# Changing an antibody Fv at its interface with an AbiEi family antitoxin

The starting design was an antibody Fv modelled against a type IV toxin-antitoxin system AbiEi family antitoxin domain-containing protein from Micrococcaceae, possibly just one domain of it. All structures and binding effects described here were computed, not measured.

Target sequence: MKVDTALALVDHRWPRQVVASTSDLAAAGLDSRVLTAAVQSGAVFRLRRGAYVRSSYWNTLTPCTAM

Starting design: VH: QVQLVQSGAEVKKPGSSVKVSCKASGGTLNNIIVGWVRQAPGQGLEWVGSVITRFGTANYARKFQGRVTITADKSSNIAYMELTSLRFEDTAVYYCARYLNFDPGEPDSGSNAIMDVWGQGTTVTVSS VL: QSALTQPPSASGSPGQSVTISCTGTYNDDDYDYVFSWYQQHAGKVPKLMIFEENERASGVPDRFSGSKSGNTASLTVSGLQAEDEADYYCSSFLVQKMRYVFGGGTKLTVL

Predicted complex (target, then binder):
């Protein structure tokens, strides 16, 4: 899969969860080929098997967004 | 196999800047994450920051925010870490490291939360 | 402040087992810690040993094992050998901060 196509899908389809499971992503239309391309490019962090976070989540961590 | 080769040792005065390079050989820095970790003499490992080479997007540890810039030049296959306004406590060995999958043929393998290939380190000494 | 706490030292005799702990002190309500372990011999670069709490990196002997209970990771080195004498660092990625962190390190001495 082309990396730019995978990144566009990640940008448009990432679910509500900050950390998403493989099944959450599949339900959003982000299958394993999209995830592989996104992880290999650094657009998505694989925390462990079955748990993913977008690297762009950093851009939402302005001062003290936890509450 | 990918190897990371860093620039040579630097001796700097307080208030100056240092720019350490990290060149990939046997592979490319395209579409990966390069992290920087330092270790002061007799101390532990300390994460400085990282850059996503495809986007040029960098994240830094809070204590380095405003003094560090981490970049990558994909055409030359070199990543850089620049630290400004140097202090005596910045004396350390600075490592670059690549975040990479251990099983590149397995779609669900690997983790971007680990540093699997390390450079040899660059000693930066800040003294007057 | 370190978000990961390790004992500063550990020791054992050849052939024995030693366990090194790493406890997360930062409360990350969005995601559990995902621990990794690095070995560093004196004057050498760090080497990844364990990732995802219990997965051995390529070429790491099976006498190195990892586990996790709650916010505490454990590295167990069984059948201690002289070459196991090194500093051991745990690490994790803190999702809520999008930052990487190391523990303070544990010096393992083989007696």
């Amino acid at each position: 899969m082309k990396v730019d196509t995978a990144l566009a899908l990640v940008d448009h389809r990432w679910p509500r969860q900050v950390v998403a499971s493989t099944s959450d992503l599949a339900a959003a239309g982000l299958d394993s080929r999209v995830l592989t391309a996104a992880v290999q490019s650094g657009a998505v962090f694989r925390l462990r098997r079955g748990a993913y976070v977008r690297s762009s989540y950093w851009n939402t961590l302005t001062p003290c967004t936890a509450m | 196999q990918v190897q990371l080769v860093q620039s040579g040792a630097e001796v700097k005065k307080p208030g100056s800047s240092v720019k350490v390079s990290c060149k990939a050989s046997g592979g490319t820095l395209n579409n990966i994450i390069v992290g920087w970790v330092r270790q002061a003499p007799g101390q532990g490992l300390e994460w400085v920051g990282s850059v996503i080479t495809r986007f040029g997007t960098a994240n830094y540890a809070r204590k380095f925010q405003g003094r560090v810039t981490i970049t990558a030049d994909k055409s030359s296959n070199i990543a850089y870490m620049e630290l400004t306004s140097l202090r005596f406590e910045d004396t350390a060995v600075y490592y670059c490291a690549r975040y990479l999958n251990f099983d590149p043929g397995e779609p669900d393998s690997g983790s971007n939360a680990i540093m699997d290939v390390w450079g040899q380190g660059t000693t930066v000494t800040v003294s007057s | 402040q370190s978000a990961l706490t390790q004992p500063p030292s550990a020791s054992g005799s050849p052939g024995q087992s030693v366990t090194i702990s790493c406890t997360g002190t930062y409360n990350d309500d969005d995601y559990d810690y995902v621990f990794s372990w690095y070995q560093q011999h004196a004057g050498k670069v760090p080497k990844l040993m364990i990732f995802e709490e219990n997965e051995r990196a390529s070429g790491v002997p099976d006498r190195f094992s990892g586990s996790k209970s709650g916010n505490t990771a454990s590295l167990t080195v069984s059948g201690l050998q002289a070459e196991d004498e090194a500093d051991y660092y745990c690490s994790s990625f803190l999702v809520q901060k999008m930052r990487y962190v190391f523990g303070g390190g544990t010096k393992l001495t083989v007696l």

Numbering runs sequentially along each chain, and antibody residues are labelled heavy or light.

Heavy CDR3 lay along the target strand F45 to R48, hydrogen bonding to its backbone. Light CDR3 covered target F45, L47 and the helix around W58, while heavy CDR2 reached target V3, D4 and L7. Each mutant was made from the best design so far, called the reference.

## 1. Heavy R54->F / light F93->D

Heavy R54 touched target V3 and formed a salt bridge with D4, and light F93 rested on target F45 and L47. The predicted effect on binding was a large reduction, and no reliable pose emerged. Losing the salt bridge and placing a charge against hydrophobic residues were both plausible causes.

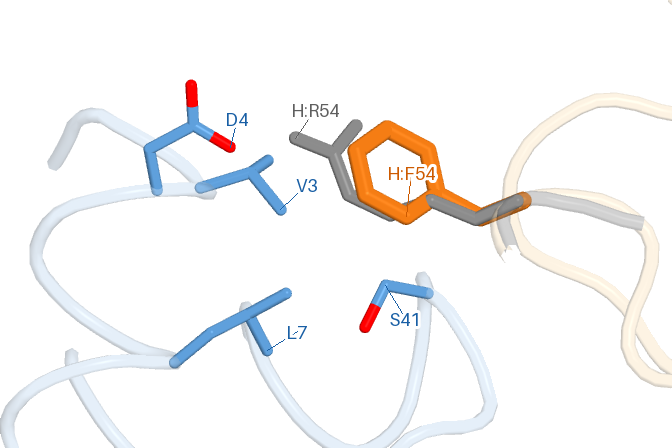
Heavy R54->F laid onto the reference pose near target V3 and D4, with the old side chain gray, the new one orange and target residues blue. Throughout, dashed lines are the polar contacts of just the one model drawn; a bond that most other predictions lack is treated as absent in the text.

## 2. Heavy N112->H / heavy A113->V / light V95->L

Heavy N112 touched target F45 and hydrogen bonded to the backbone of V39 and R46. Heavy A113 grazed target R46 and L47, and light V95 contacted target V19 and L47. There was reason to expect neither stronger nor weaker binding from these changes.

Histidine kept both hydrogen bonds, valine met target L47, and leucine exchanged target L47 for V53 and Y57. Light V34 also lost target L47, so gains and losses may have cancelled. The reference stayed.

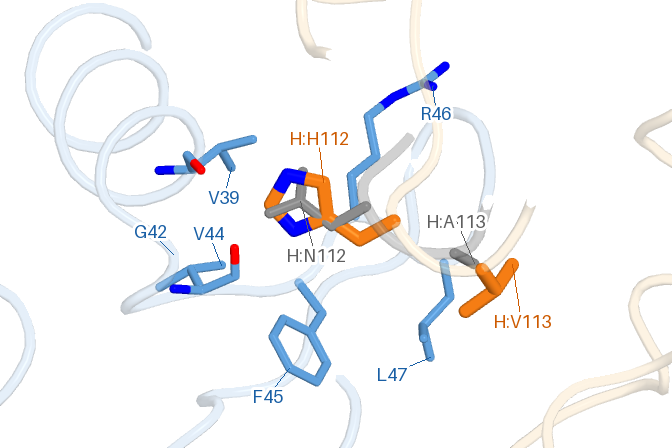
Heavy N112->H / A113->V with target V39, F45, R46 and L47.

## 3. Heavy I32->T / S109->V / N112->D

Heavy I32 had no steady contact, heavy S109 brushed target R46, and heavy N112 engaged target V39, F45 and R46. Incorporating these changes was predicted to reduce affinity. The pose was uncertain, but aspartate cannot donate a side-chain hydrogen bond as asparagine and histidine can, which may have cost the link to target V39.

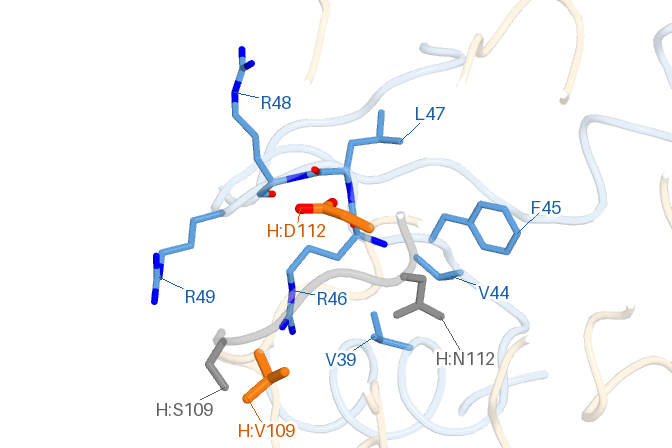
Heavy N112->D / S109->V laid onto the reference pose near target V39, F45 and R46.

## 4. Heavy I52->Y / F55->L / D108->M

Heavy I52 sat against target G42, heavy F55 against target L7 and A43, and heavy D108 skimmed target R46 and R49. This mutant was expected to bind more weakly than the reference. It could not be placed confidently. Tyrosine may have crowded the backbone at target G42, although the other changes could also have mattered.

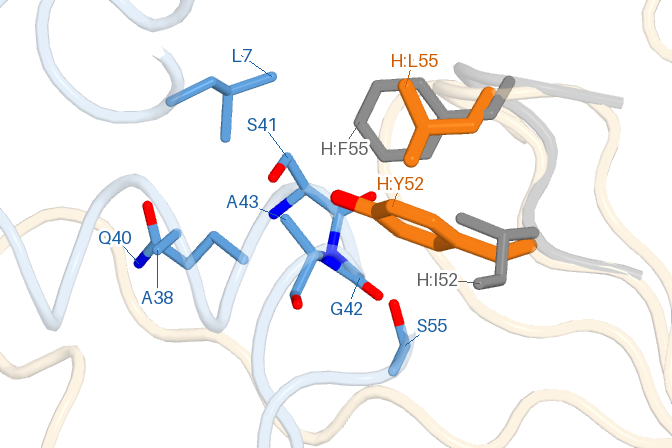
Heavy I52->Y / F55->L laid onto the reference pose near target L7, G42 and A43.

## 5. Heavy E106->D

Heavy E106 made no lasting contact with the target. The computed effect of shortening it was neutral. Aspartate kept the charge and likewise found no partner, which probably explained the result. The change was not adopted here.

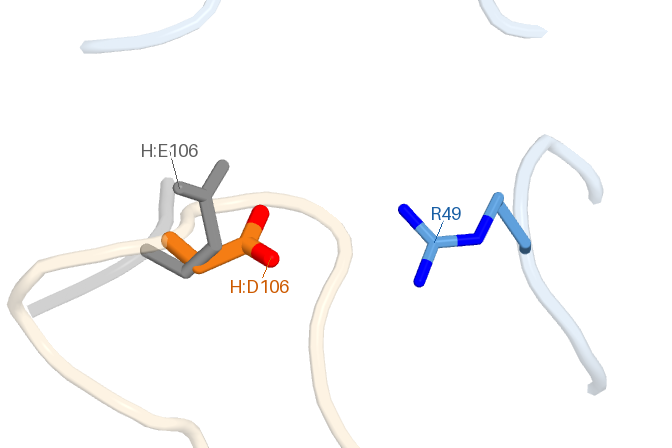
Heavy E106->D with target R49.

## 6. Heavy I32->L / S109->E

Heavy I32 lay off the interface, and heavy S109 only grazed target R46. The model suggested that binding would be neither stronger nor weaker. Neither new side chain gained a contact. Salt bridges appeared from light D32 to target R48 and from light E52 to target R46, while light M98 lost target S55, apparently with little net benefit.

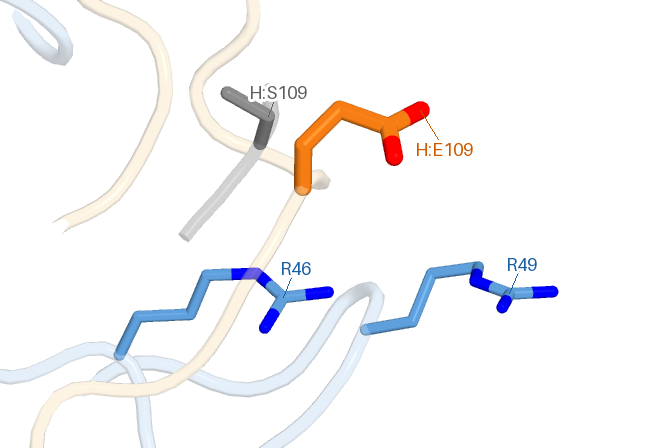
Heavy S109->E with target R46 and R49.

## 7. Heavy A58->P / P104->S

Heavy A58 lightly touched target W58, as heavy P104 did target Q40. Introducing the pair lowered the predicted affinity. The new proline made no steady contact, and serine stayed marginal. Heavy D108 gained target R49, but light V34 lost target L47 and light M98 lost target L61. Since proline restricts the backbone, adding one and removing another may have reshaped the loops.

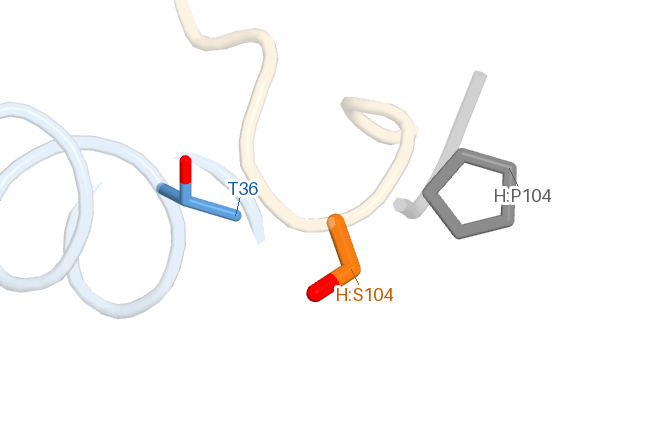
Heavy P104->S near target T36, with the old binder laid onto the new pose.

## 8. Heavy I52->W / P104->K

Heavy I52 contacted target G42, and heavy P104 sat at the edge of target Q40. Weaker binding than the reference's was expected of this mutant. No dependable pose was found, leaving the bulk of tryptophan and the loss of proline's rigidity as possible reasons.

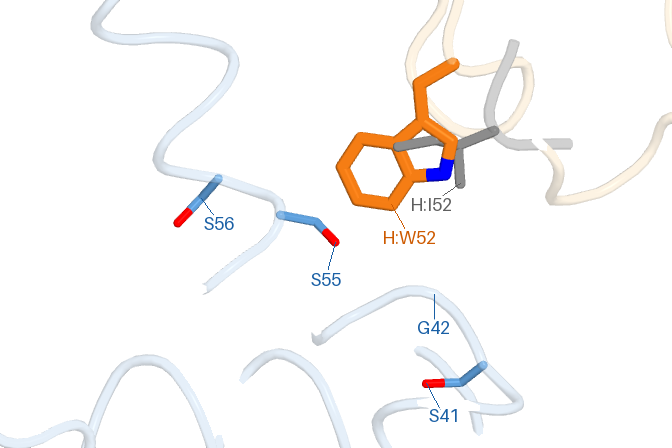
Heavy I52->W with target S41, G42, S55 and S56.

## 9. Light Y31->F

Light Y31, in CDR1, had no steady target contact. The modelled effect of removing its hydroxyl was neutral. Phenylalanine also stayed clear of the target, a likely reason, although heavy I52 gained target F45 and light E52 formed a salt bridge with target R46.

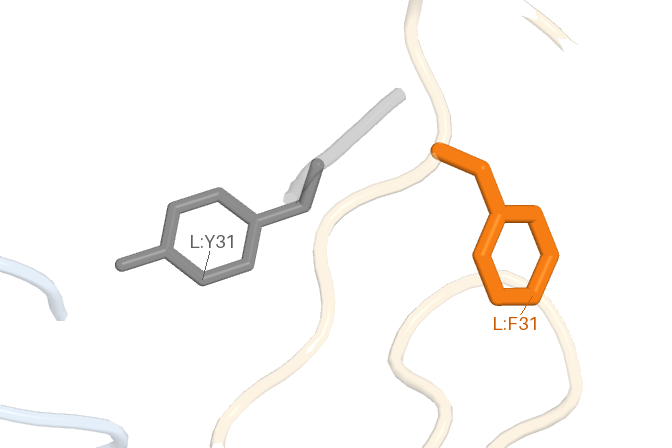
Light Y31->F, with the old binder laid onto the new pose and no target residue close enough to draw.

## 10. Heavy R54->K / P107->H / G110->R

Heavy R54 met target V3 and D4, while the backbones of heavy P107 and G110 hydrogen bonded to target R46. There was reason to expect that these changes weakened binding. The pose was unresolved. Replacing proline and glycine may have distorted the loop, and the added arginine may have been repelled by target R46.

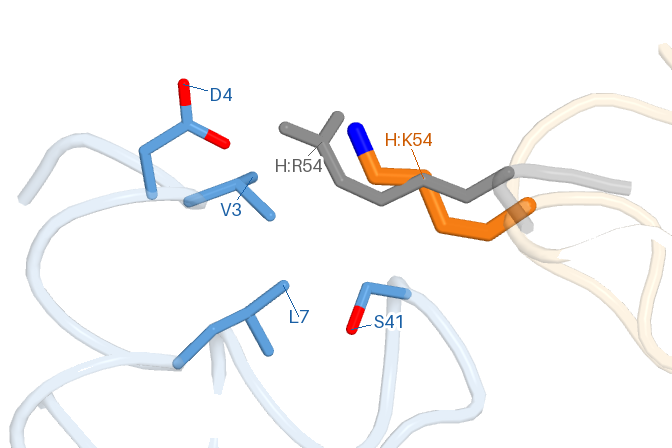
Heavy R54->K with target V3, D4 and L7.

## 11. Heavy I52->F / light E52->I

Heavy I52 lay on target G42, and light E52 lay against target R48 while hydrogen bonding to the backbone of R49. Making both changes reduced the computed affinity and left no trustworthy pose. All three mutants with an aromatic at heavy 52 had fared poorly, suggesting limited room, though none isolated that change. Here, losing an acid beside target arginines was also plausible.

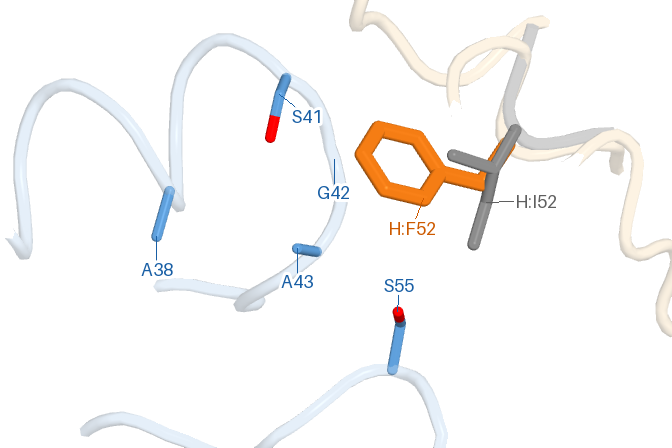
Heavy I52->F laid onto the reference pose near target S41, G42 and A43.

## 12. Light F93->N / V95->L

Light F93 covered target F45 and L47, and light V95 touched target V19 and L47. The mutant was expected to bind less tightly than the reference. Its placement was uncertain. Because the leucine had been tolerated in mutant 2, replacing the hydrophobic ring with a small amide was the likelier cause.

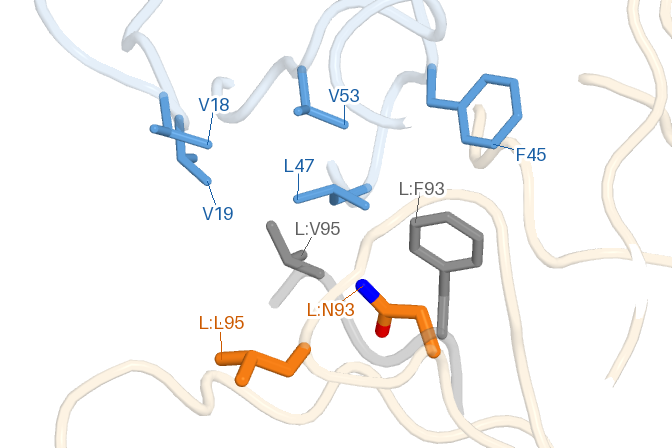
Light V95->L / F93->N laid onto the reference pose near target V19, F45 and L47.

## 13. Light F93->H / R99->I

Light F93 rested on target F45 and L47, and light R99 on target W58. The effect on predicted binding was a large reduction, with no reliable pose to inspect. Histidine was the third more polar replacement at light 93 to accompany a decline, though disturbed packing on target W58 may have contributed.

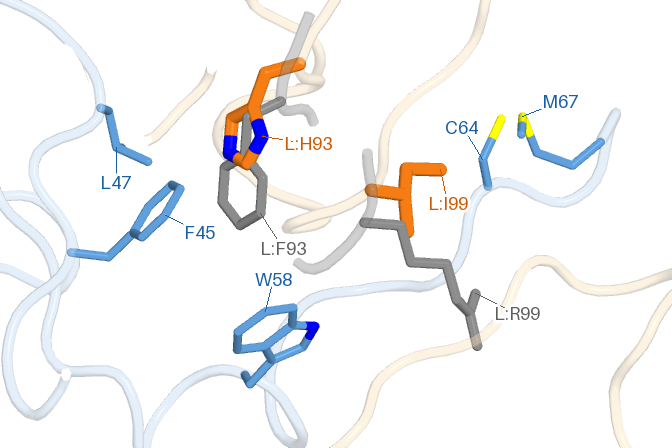
Light F93->H / R99->I with target F45, L47 and W58.

## 14. Heavy F55->Y / light Q96->N / light M98->F

Heavy F55 contacted target L7 and A43, light Q96 grazed target L61, and light M98 spanned target S55, Y57, W58 and L61. The calculations gave reason to expect stronger binding, and this mutant became the reference.

Heavy Y55 now lay against target S55, S56 and N59. Light F98 packed only on target W58, which heavy I33 and I52 also reached, and light N96 remained peripheral. Heavy I52 left target G42, and heavy R54 traded target V3 and D4 for a hydrogen bond to the S41 backbone. Regrouping around the target's W58 helix probably helped, but no single change could be credited.

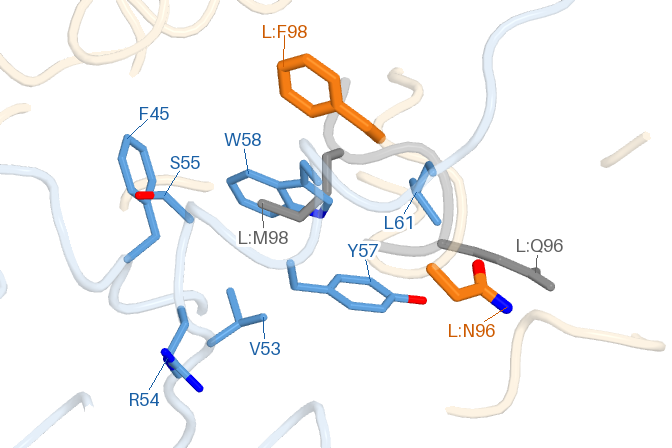
Light M98->F / Q96->N with target S55, Y57, W58 and L61.

## 15. Heavy P104->Q / light F98->I

Heavy P104 brushed target Q40, and light F98 packed against target W58. Incorporating these changes was predicted to reduce affinity sharply.

Glutamine stayed marginal, and isoleucine touched target W58 and L61. Heavy A113 gained target F45, but heavy R54 lost target G42, heavy Y55 lost target N59, and light V95 lost its backbone hydrogen bond to target W58. A branched side chain may have suited tryptophan less than a flat ring, or the loop may have needed its proline.

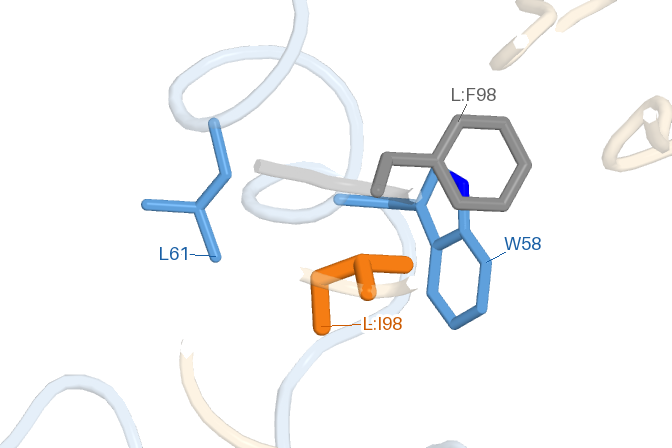
Light F98->I with target W58 and L61.

## 16. Heavy E106->D / N112->L

Heavy E106 had no steady contact. Heavy N112 now touched target F45 and R46, keeping its backbone hydrogen bond to R46 but no longer bonding to V39. This mutant was expected to bind more tightly, and it became the reference.

Leucine preserved the backbone bond and nestled against target F45, L47 and W58. Aspartate again touched nothing and had been neutral alone, so leucine was the likelier contributor. With the bond to target V39 already gone, a hydrophobic side chain probably suited this site better than an amide.

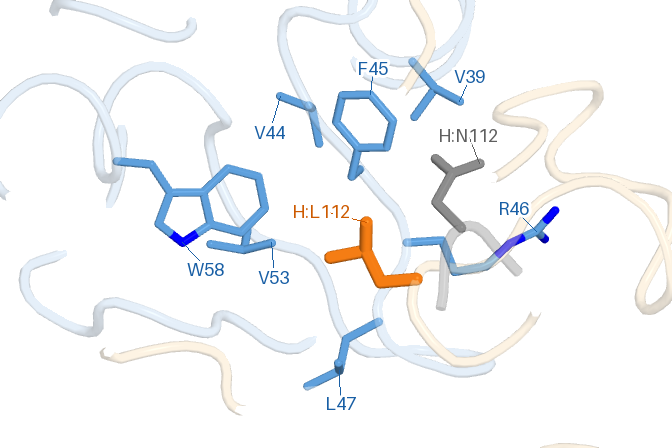
Heavy N112->L with target F45, R46, L47 and W58.

## 17. Heavy L100->G

Heavy L100, near the start of CDR3, made no steady target contact. The predicted effect on binding was an improvement, and the change was kept. Glycine made no contact either, and heavy S109 lost a backbone hydrogen bond to target R46, so the contacts did not explain the gain.

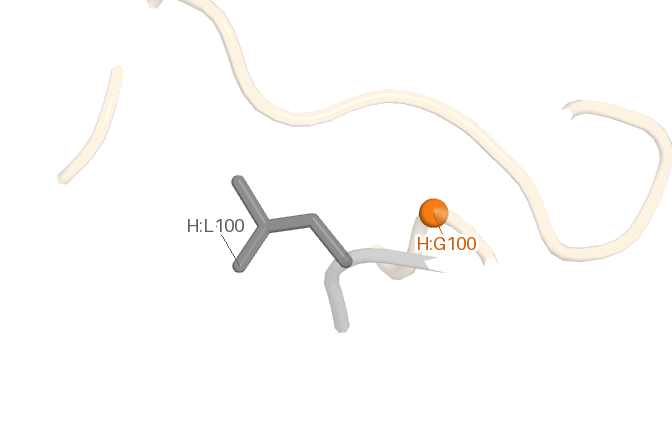
Heavy L100->G, with no target residue close enough to draw.

## The resulting design and what the predictions favored

Mutant 17 was the best overall, with far better predicted binding than the start and a moderately confident interface. It carried heavy F55->Y / L100->G / E106->D / N112->L and light Q96->N / M98->F.

Final design: VH: QVQLVQSGAEVKKPGSSVKVSCKASGGTLNNIIVGWVRQAPGQGLEWVGSVITRYGTANYARKFQGRVTITADKSSNIAYMELTSLRFEDTAVYYCARYGNFDPGDPDSGSLAIMDVWGQGTTVTVSS VL: QSALTQPPSASGSPGQSVTISCTGTYNDDDYDYVFSWYQQHAGKVPKLMIFEENERASGVPDRFSGSKSGNTASLTVSGLQAEDEADYYCSSFLVNKFRYVFGGGTKLTVL

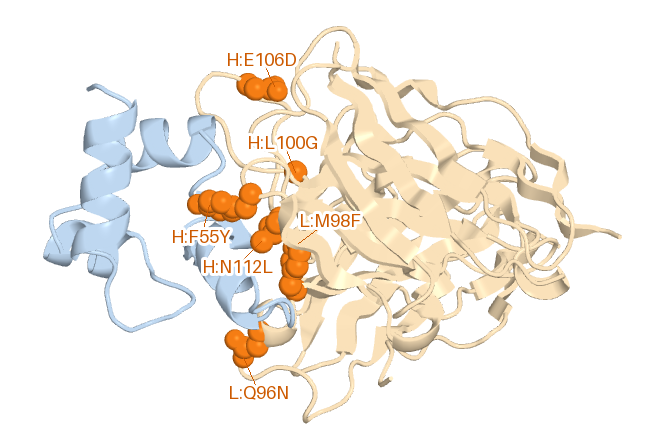
The final complex, with the target pale blue, the binder pale orange and side chains that differ from the start as orange spheres.

The predictions favored hydrophobic cover for target F45, L47 and W58, supplied by leucine at heavy 112, isoleucines at heavy 33 and 52, phenylalanines at light 93 and 98, and valine at light 95. Around this core, heavy Y55 met the polar target residues S55, S56 and N59, and light N96 hydrogen bonded to target Y57. Heavy S111 and L112 hydrogen bonded to the target strand's backbone, while the acidic light E52 and E53 paired with target R46 and R48. Glycine was preferred to leucine at heavy 100.

The predictions disfavored mutants with polar residues at light 93, aromatics at heavy 52, aspartate at heavy 112, isoleucine at light 98, or replacements for heavy P104, P107 and G110. Each of these came with other changes, so the case for avoiding any one of them remained an inference.